The target is a DUF427 domain-containing protein, and the binder is an antibody Fv. The site spans several strands and their adjoining loops, where aromatic side chains lie among charged and polar ones.

Target sequence: MGNKNSRPSAKSGGASMKSASWNGATLASSDKTEVVEGNQYFPPESLKREYLEASTTTSTCPWKGQAHYYNLKVDGKVNKDAAFYYPQPKDAAKQIKDHVAFWKGVTVK

Starting design: VH: QVQLQESGPGLVKPSQTLSLTCSFSGFSLSTNRYALGWIRQPSGKGLEWLAYIIWNDEKDYNPSLKSRLTISKDTSKNQVSLKITSVTAADTAVYFCARAKHDRFAYWGQGTLVTVSS VL: DIQMTQSTSSLSASVGDRVTITCRASQRINKVLAWYQQKPGKAVKLLIYYADILQSGVPSRFSGSGSGTDYTLTISSLQQEDFATYFCQQNSIDPPTFGQGTKLEIK

The predicted pose of the binder on its target:
Amino acid sequence: MGNKNSRPSAKSGGASMKSASWNGATLASSDKTEVVEGNQYFPPESLKREYLEASTTTSTCPWKGQAHYYNLKVDGKVNKDAAFYYPQPKDAAKQIKDHVAFWKGVTVK
Amino acid sequence: QVQLQESGPGLVKPSQTLSLTCSFSGFSLSTNRYALGWIRQPSGKGLEWLAYIIWNDEKDYNPSLKSRLTISKDTSKNQVSLKITSVTAADTAVYFCARAKHDRFAYWGQGTLVTVSS
Amino acid sequence: DIQMTQSTSSLSASVGDRVTITCRASQRINKVLAWYQQKPGKAVKLLIYYADILQSGVPSRFSGSGSGTDYTLTISSLQQEDFATYFCQQNSIDPPTFGQGTKLEIK
Repeated sequence: MGNKNSRPSAKSGGASMKSASWNGATLASSDKTEVVEGNQYFPPESLKREYLEASTTTSTCPWKGQAHYYNLKVDGKVNKDAAFYYPQPKDAAKQIKDHVAFWKGVTVK
Repeated sequence: QVQLQESGPGLVKPSQTLSLTCSFSGFSLSTNRYALGWIRQPSGKGLEWLAYIIWNDEKDYNPSLKSRLTISKDTSKNQVSLKITSVTAADTAVYFCARAKHDRFAYWGQGTLVTVSS
Repeated sequence: DIQMTQSTSSLSASVGDRVTITCRASQRINKVLAWYQQKPGKAVKLLIYYADILQSGVPSRFSGSGSGTDYTLTISSLQQEDFATYFCQQNSIDPPTFGQGTKLEIK
């Protein structure tokens, strides 16, 4: 549901719906993901936050800045640090500010 | 298949400029929004990160060496280059280029040995 | 800067042996640690990231473990092609820093 005001469809060619799922739950779904370094980054408004728990883990990327992590919690199971995002990215990565990428067994289709 | 290959002069005299090139294939720097970096290993010593260049031409340098380093890219040739000015024997090392992914360097070249000798 | 220490610089072993290589960080790095294999004249190869995730295409005899400051790489049954130098790298805290390496040699 990306179109709000477009009467002729404003679809960009090539845009497709992406979804992330783990342990039977959809964690995010969007047609406005960004692809950086082969990772699908989901916009913050597409996240099912009931499945996300803040983690204290951080890491660094020389050109994106400091990454922060979420644990996933689905039906009592926990996948620690399975999602990451850049809340204060460096200039070259501003397009993925607060966007979330998934790893550690999360399926992105 | 992602491939990276370094090339360099082999031998450089002190005080001169060392020029290195990384040729890559199997990906596009701009299309996939990657960063490439240079890392060196002096003989018998650990690895030292030198510089990164990213798809949009932004750059980052090791602060202790920043005044002597220049990284650049030529996207039409799929190449990234590093220059090190005013070299000394301390710059003798194997030089690697590598492609970053989130928290790691997923692909590396074979390295090229550069010797600084008077 | 975070100092990464591999206390063993050289290790001798035989084909078929189980080998463990250690890496210690000067402060906690929350498993943001990678292991690499280096052979002369060959591209450096990523083996393990996030302390215990096996990189695609790496044989299952390689595994990683650890948390906090102490991390290990294990080769469960050493093969001829595994004689190489192994080093760790943290990227939890900028700048990225590397261990000095552990050379695995034939006994």

Numbering is sequential along each chain and follows no antibody scheme. Binder residues carry the prefix VH or VL, and all others belong to the target. Structures and outcomes alike are computational predictions, and none comes from an assay.

In the starting design, CDR-H1 lies along target E34, V36 and E37, while CDR-H2 covers P62, W63 and A92. CDR-H3 reaches an aromatic cluster of Y69, F84, Y86 and W103. CDR-L2 meets D81, W103 and K104, and CDR-L3 pairs with the backbone of T60. Each variant is compared with the baseline, meaning the best design so far.

Mutation of H to Y at position 102 of VH, in CDR-H3, ranks far lower than the starting design. The histidine hydrogen-bonds to target Y69 and Y86, rests against F84, Y86 and W103, and bonds to E37 through its backbone. The tyrosine cannot be placed reliably. Its larger ring probably does not fit a site where the imidazole serves as both an aromatic surface and a polar partner.

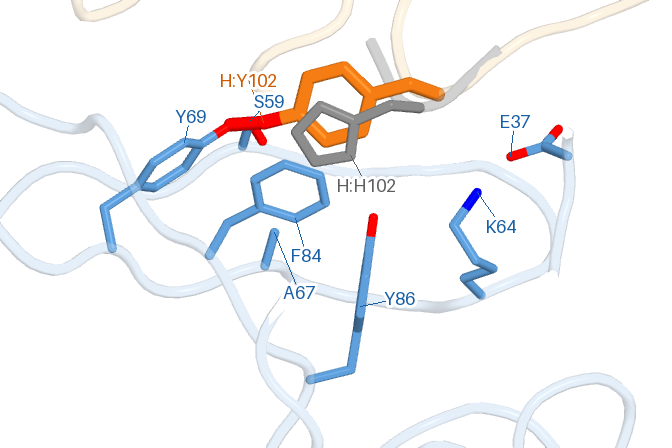
H to Y at VH position 102, with the old side chain gray, the new one orange, and target residues including E37, Y69, F84 and Y86 blue. Throughout, dashed lines are the polar contacts of just the one model drawn; a bond that most other predictions lack is treated as absent in the text.

In CDR-L2, Y to I at position 50 of VL gives a large predicted loss. The tyrosine hydrogen-bonds to target D81 and lies against D81, W103 and K104, whereas isoleucine only grazes S59, Y69 and W103. Some VH packing on A92 and W103 also disappears, suggesting that the short, branched replacement unsettles the fit beyond its own loop.

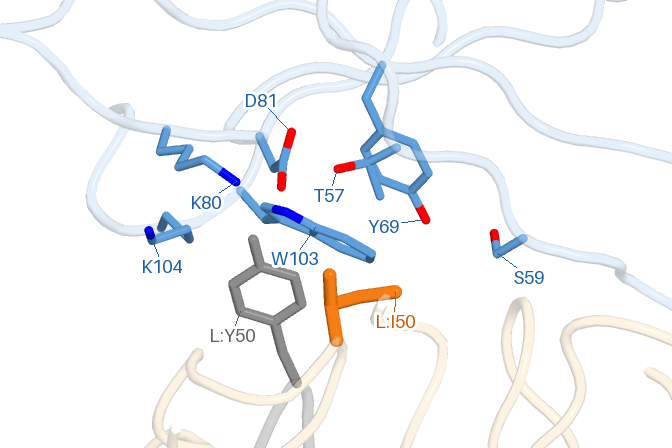
Y to I at VL position 50, with target S59, Y69, D81, W103 and K104.

The variant with Y to M at position 50 of VL ranks worse. Methionine contacts target Y69 and W103 but gives up D81 and K104. Its flexible chain may replace more of the ring's surface than isoleucine does, which would explain the smaller loss, but neither residue supplies the hydroxyl.

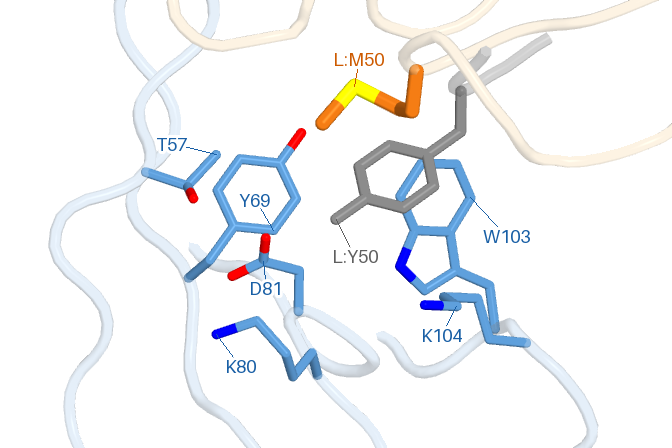
Y to M at VL position 50, with target Y69, D81, W103 and K104.

Changing D to L at position 103 of VH, in CDR-H3, is predicted to be tolerated. Both residues lie against target W103, so this contact does not appear to need a charge. The hydrogen bond from VH H102 to E37 and one from VL N91 to the T60 backbone are lost. With no net gain, the aspartate stays.

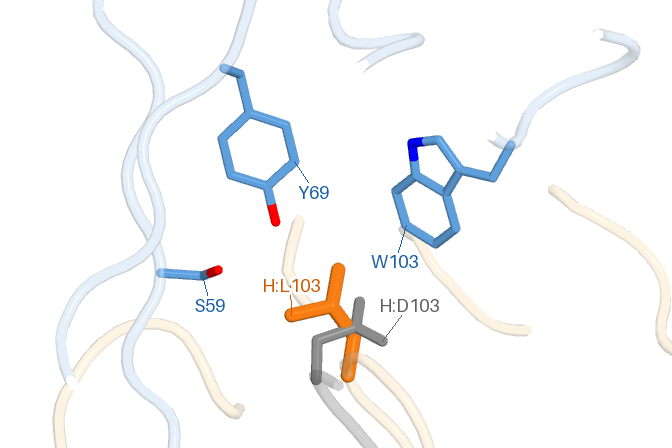
D to L at VH position 103, with target S59, Y69 and W103.

Also in CDR-H3, K to N at position 101 of VH ranks higher and becomes the baseline. The lysine makes only glancing contact with target E37, G38 and N39, while asparagine forms a hydrogen bond with N39. A short, neutral amide seems to suit this polar turn better than a long, charged chain.

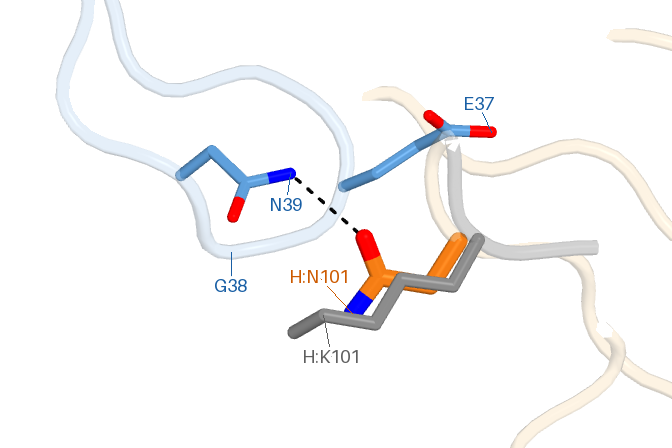
K to N at VH position 101, with target E37, G38 and N39.

Mutation of R to G at position 33 of VH, in CDR-H1, leaves the ranking about the same and is not kept. The arginine forms a salt bridge with target E34, covers V36 and pairs with the E37 backbone. Glycine merely brushes V36, E37 and W63, and VH W55 loses its contact with W63. The contacts do not explain why so much can go without a penalty.

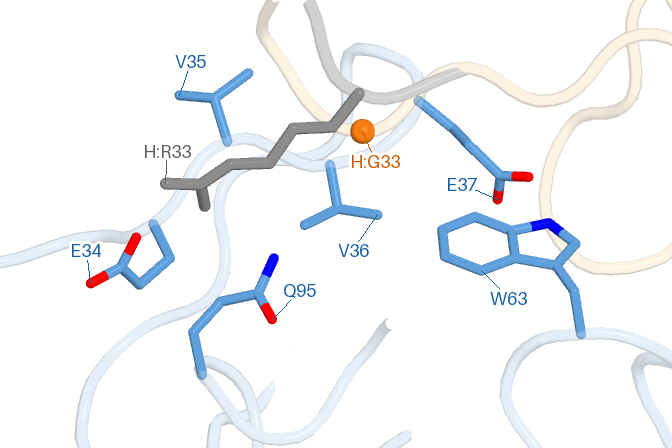
R to G at VH position 33, with target E34, V36, E37 and W63.

In CDR-L3, N to H at position 91 of VL is predicted to be damaging. Histidine preserves the backbone pairing with target T60, adds a hydrogen bond to that backbone and contacts T60 and P62. However, VH N101 loses its bond to N39, and VH H102 and VH D103 lose their packing against W103. The bulkier ring may gain its local contacts by displacing CDR-H3.

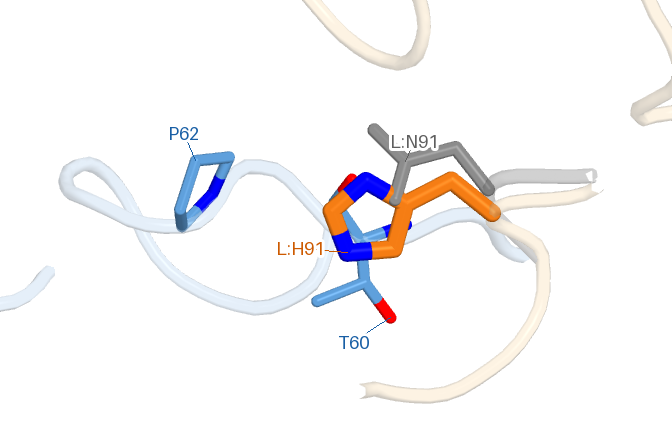
N to H at VL position 91, with target T60 and P62.

The variant with Y to W at position 34 of VH, in CDR-H1, ranks level with the baseline. Tryptophan keeps the tyrosine's contact with target E37 and extends to G38, while VH W55 comes away from W63. Either aromatic ring appears adequate over this turn, and the tyrosine is retained.

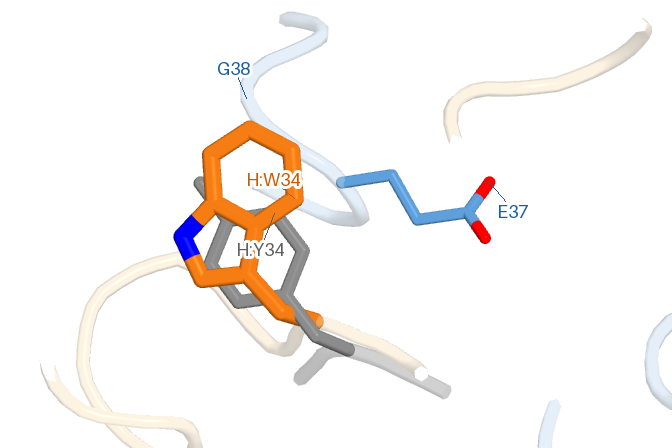
Y to W at VH position 34, with target E37 and G38.

Changing N to D at position 56 of VH, in CDR-H2, brings neither a predicted gain nor a loss, and is not adopted. The asparagine sits against target A92, whereas aspartate forms a salt bridge with R7. That arginine lies near the target's N terminus, outside the main site, where an ion pair may contribute little.

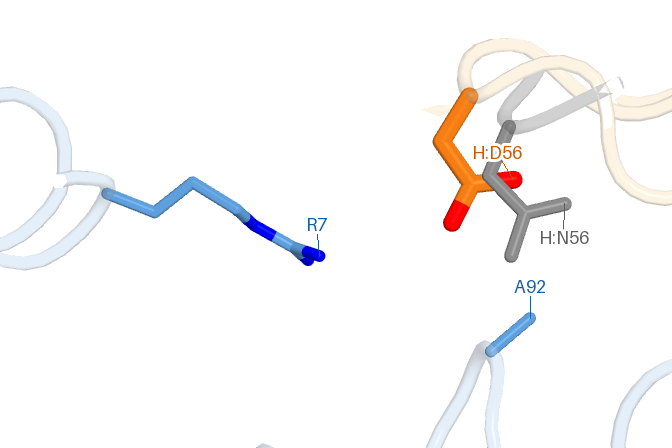
N to D at VH position 56, with target R7 and A92.

Further along CDR-H2, D to E at position 60 of VH is predicted to be advantageous and joins the baseline. Aspartate scarcely reaches target P62. Glutamate lies against P62 and W63 and forms a salt bridge with K90, so the extra methylene probably brings the same charge within range of a partner. CDR-H1 also gains packing on V35 and G38 and a backbone hydrogen bond with G38, although VH W55 loses W63.

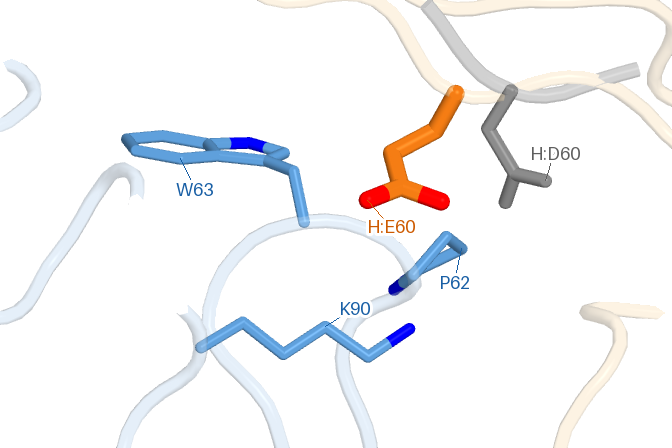
D to E at VH position 60, with target P62, W63 and K90.

Mutation of N to D at position 101 of VH ranks lower. Aspartate retains the hydrogen bond to target N39 but places a negative charge close to E37. Since the side chains are nearly the same shape, repulsion is a plausible cause. Some VH packing on V35, G38 and D91 is also lost, while VH W55 regains W63.

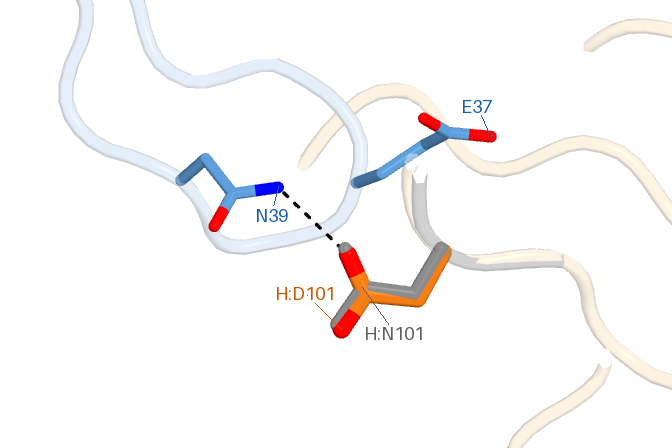
N to D at VH position 101, with target E37 and N39.

In CDR-H1, N to M at position 32 of VH is predicted to be tolerated, and the baseline is unchanged. Both residues contact target V35 and G38 and pair with the backbone of E37 and G38. These hydrogen bonds use main-chain atoms, which may be why the side chain matters little. Elsewhere, VH Y34 loses G38, and VH E58 loses its contact with D91 and its bond to the A92 backbone.

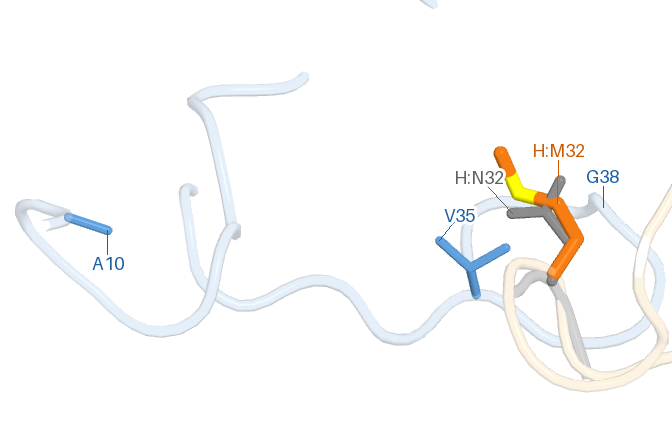
N to M at VH position 32, with target A10, V35 and G38.

The variant with N to R at position 101 of VH ranks far worse. Arginine still hydrogen-bonds to target N39, and the losses elsewhere, of VH R33 against V35 and VH E58 against D91, hardly account for the size of the effect. Lysine, aspartate and arginine all rank below asparagine, which suggests that the position favors a compact, uncharged side chain and that the hydrogen bond alone is insufficient.

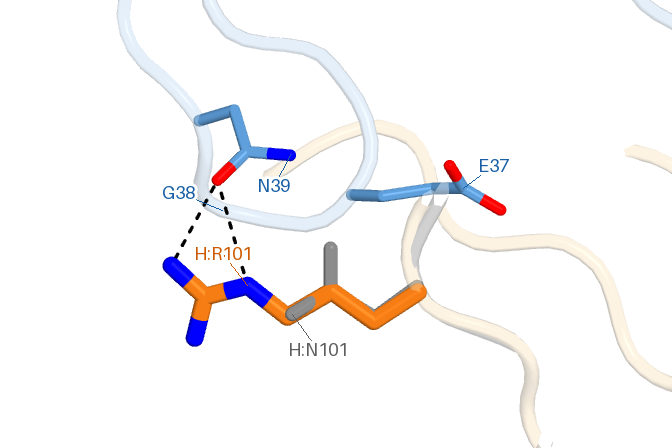
N to R at VH position 101, with target E37, G38 and N39.

Changing T to L at position 31 of VH, in CDR-H1, has no clear effect on the ranking and is not carried forward. Threonine pairs with the backbone of target A10, while leucine has no persistent partner. VH E58 again loses its D91 contact and A92 hydrogen bond. As with R7, a contact to the N-terminal segment appears to count for little.

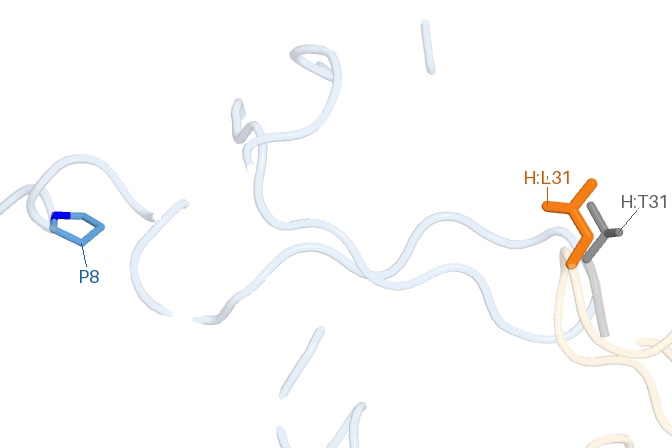
T to L at VH position 31, with target P8.

In CDR-H3, R to S at position 104 of VH ranks about the same, so the arginine stays. It only skims target W103, and serine makes no lasting contact. VL N30 gains packing against T57, while VH E58 loses the same D91 and A92 interactions and VH N101 loses its bond to N39. That bond is therefore unlikely to be the whole reason asparagine is favored at VH position 101.

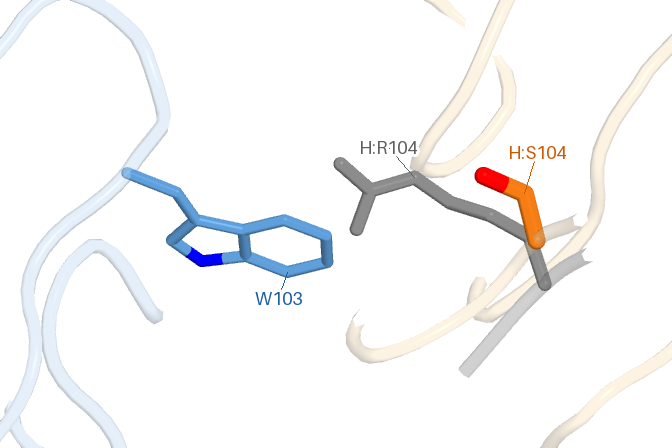
R to S at VH position 104, with target W103.

Mutation of A to P at position 100 of VH, at the base of CDR-H3, gives a predicted gain and enters the baseline. Alanine lightly touches target E37, and proline is similarly marginal against E37 and W63. The larger changes occur elsewhere: VH W55 returns to W63 and VL N91 gains hydrogen bonds with T60, while CDR-H1 gives up its added contacts with V35 and G38. Proline restricts the backbone, so it may act indirectly by holding the loop in a favorable shape.

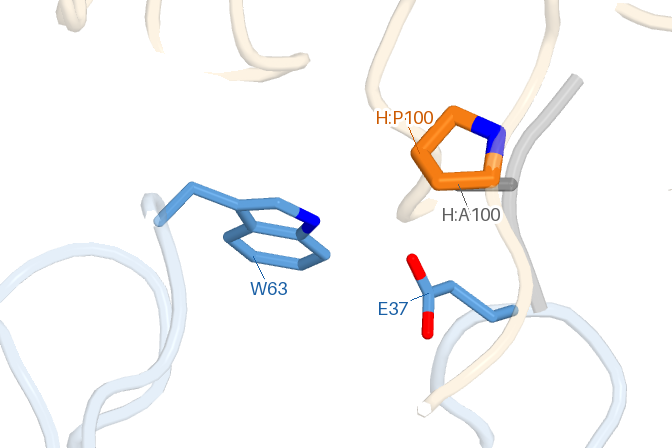
A to P at VH position 100, with target E37 and W63.

In CDR-L3, S to H at position 92 of VL is predicted to be tolerated but brings no gain, and the serine is kept. Serine bonds to target T60 through its main chain. Histidine keeps a backbone hydrogen bond to T60 but loses the backbone-to-backbone pairing, and instead rests on T58 and bonds to its backbone. The exchange appears to be roughly even.

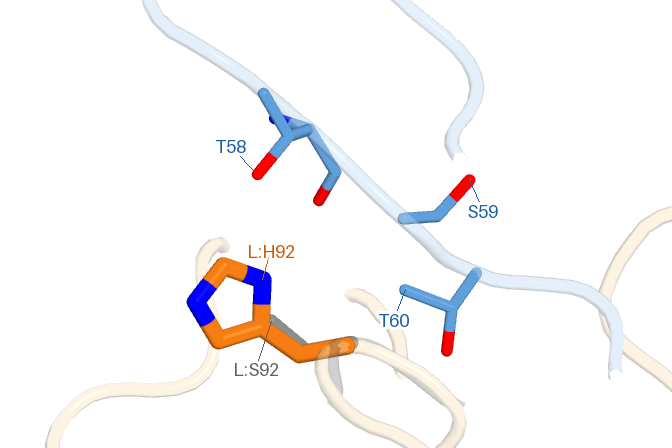
S to H at VL position 92, with target T58, S59 and T60.

The best design ranks far higher than the start and has a confidently predicted interface. It carries three mutations, all in VH: D to E at position 60, A to P at position 100 and K to N at position 101.

Final design: VH: QVQLQESGPGLVKPSQTLSLTCSFSGFSLSTNRYALGWIRQPSGKGLEWLAYIIWNDEKEYNPSLKSRLTISKDTSKNQVSLKITSVTAADTAVYFCARPNHDRFAYWGQGTLVTVSS VL: DIQMTQSTSSLSASVGDRVTITCRASQRINKVLAWYQQKPGKAVKLLIYYADILQSGVPSRFSGSGSGTDYTLTISSLQQEDFATYFCQQNSIDPPTFGQGTKLEIK

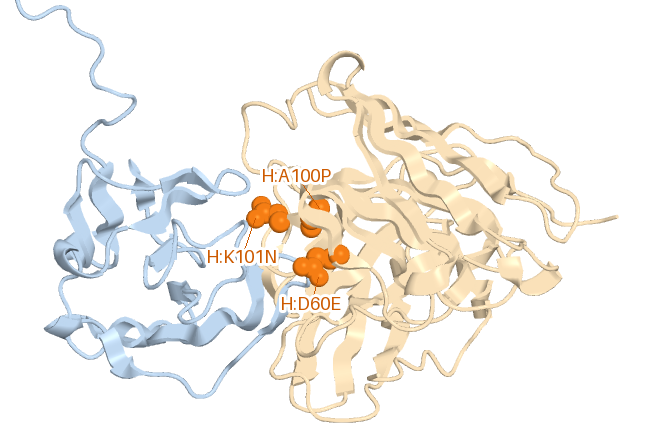
The whole final complex, with the target pale blue, the binder pale orange and the side chains that differ from the start as orange spheres.

Against this target, the predictions favor an interface anchored by VH H102 and VL Y50. Each combines a ring with hydrogen bonding, the histidine within the cluster of target Y69, F84, Y86 and W103, and the tyrosine beside D81, W103 and K104. Around these anchors, the preferred residues are a small, neutral amide at VH position 101 next to N39, an acid at VH position 60 long enough to reach K90 while covering P62 and W63, and a proline at VH position 100, probably for loop shape. Asparagine is preferred to histidine at VL position 91, where the backbone pairs with T60.

The predictions disfavor tyrosine at VH position 102, isoleucine or methionine at VL position 50, and charge of either sign at VH position 101. They also argue against accepting new local contacts at the expense of the CDR-H3 fit. VH positions 31 to 34, 56, 103 and 104 and VL position 92 each accept the one replacement tried without improving, so they appear to offer latitude, even where a salt bridge is made or broken.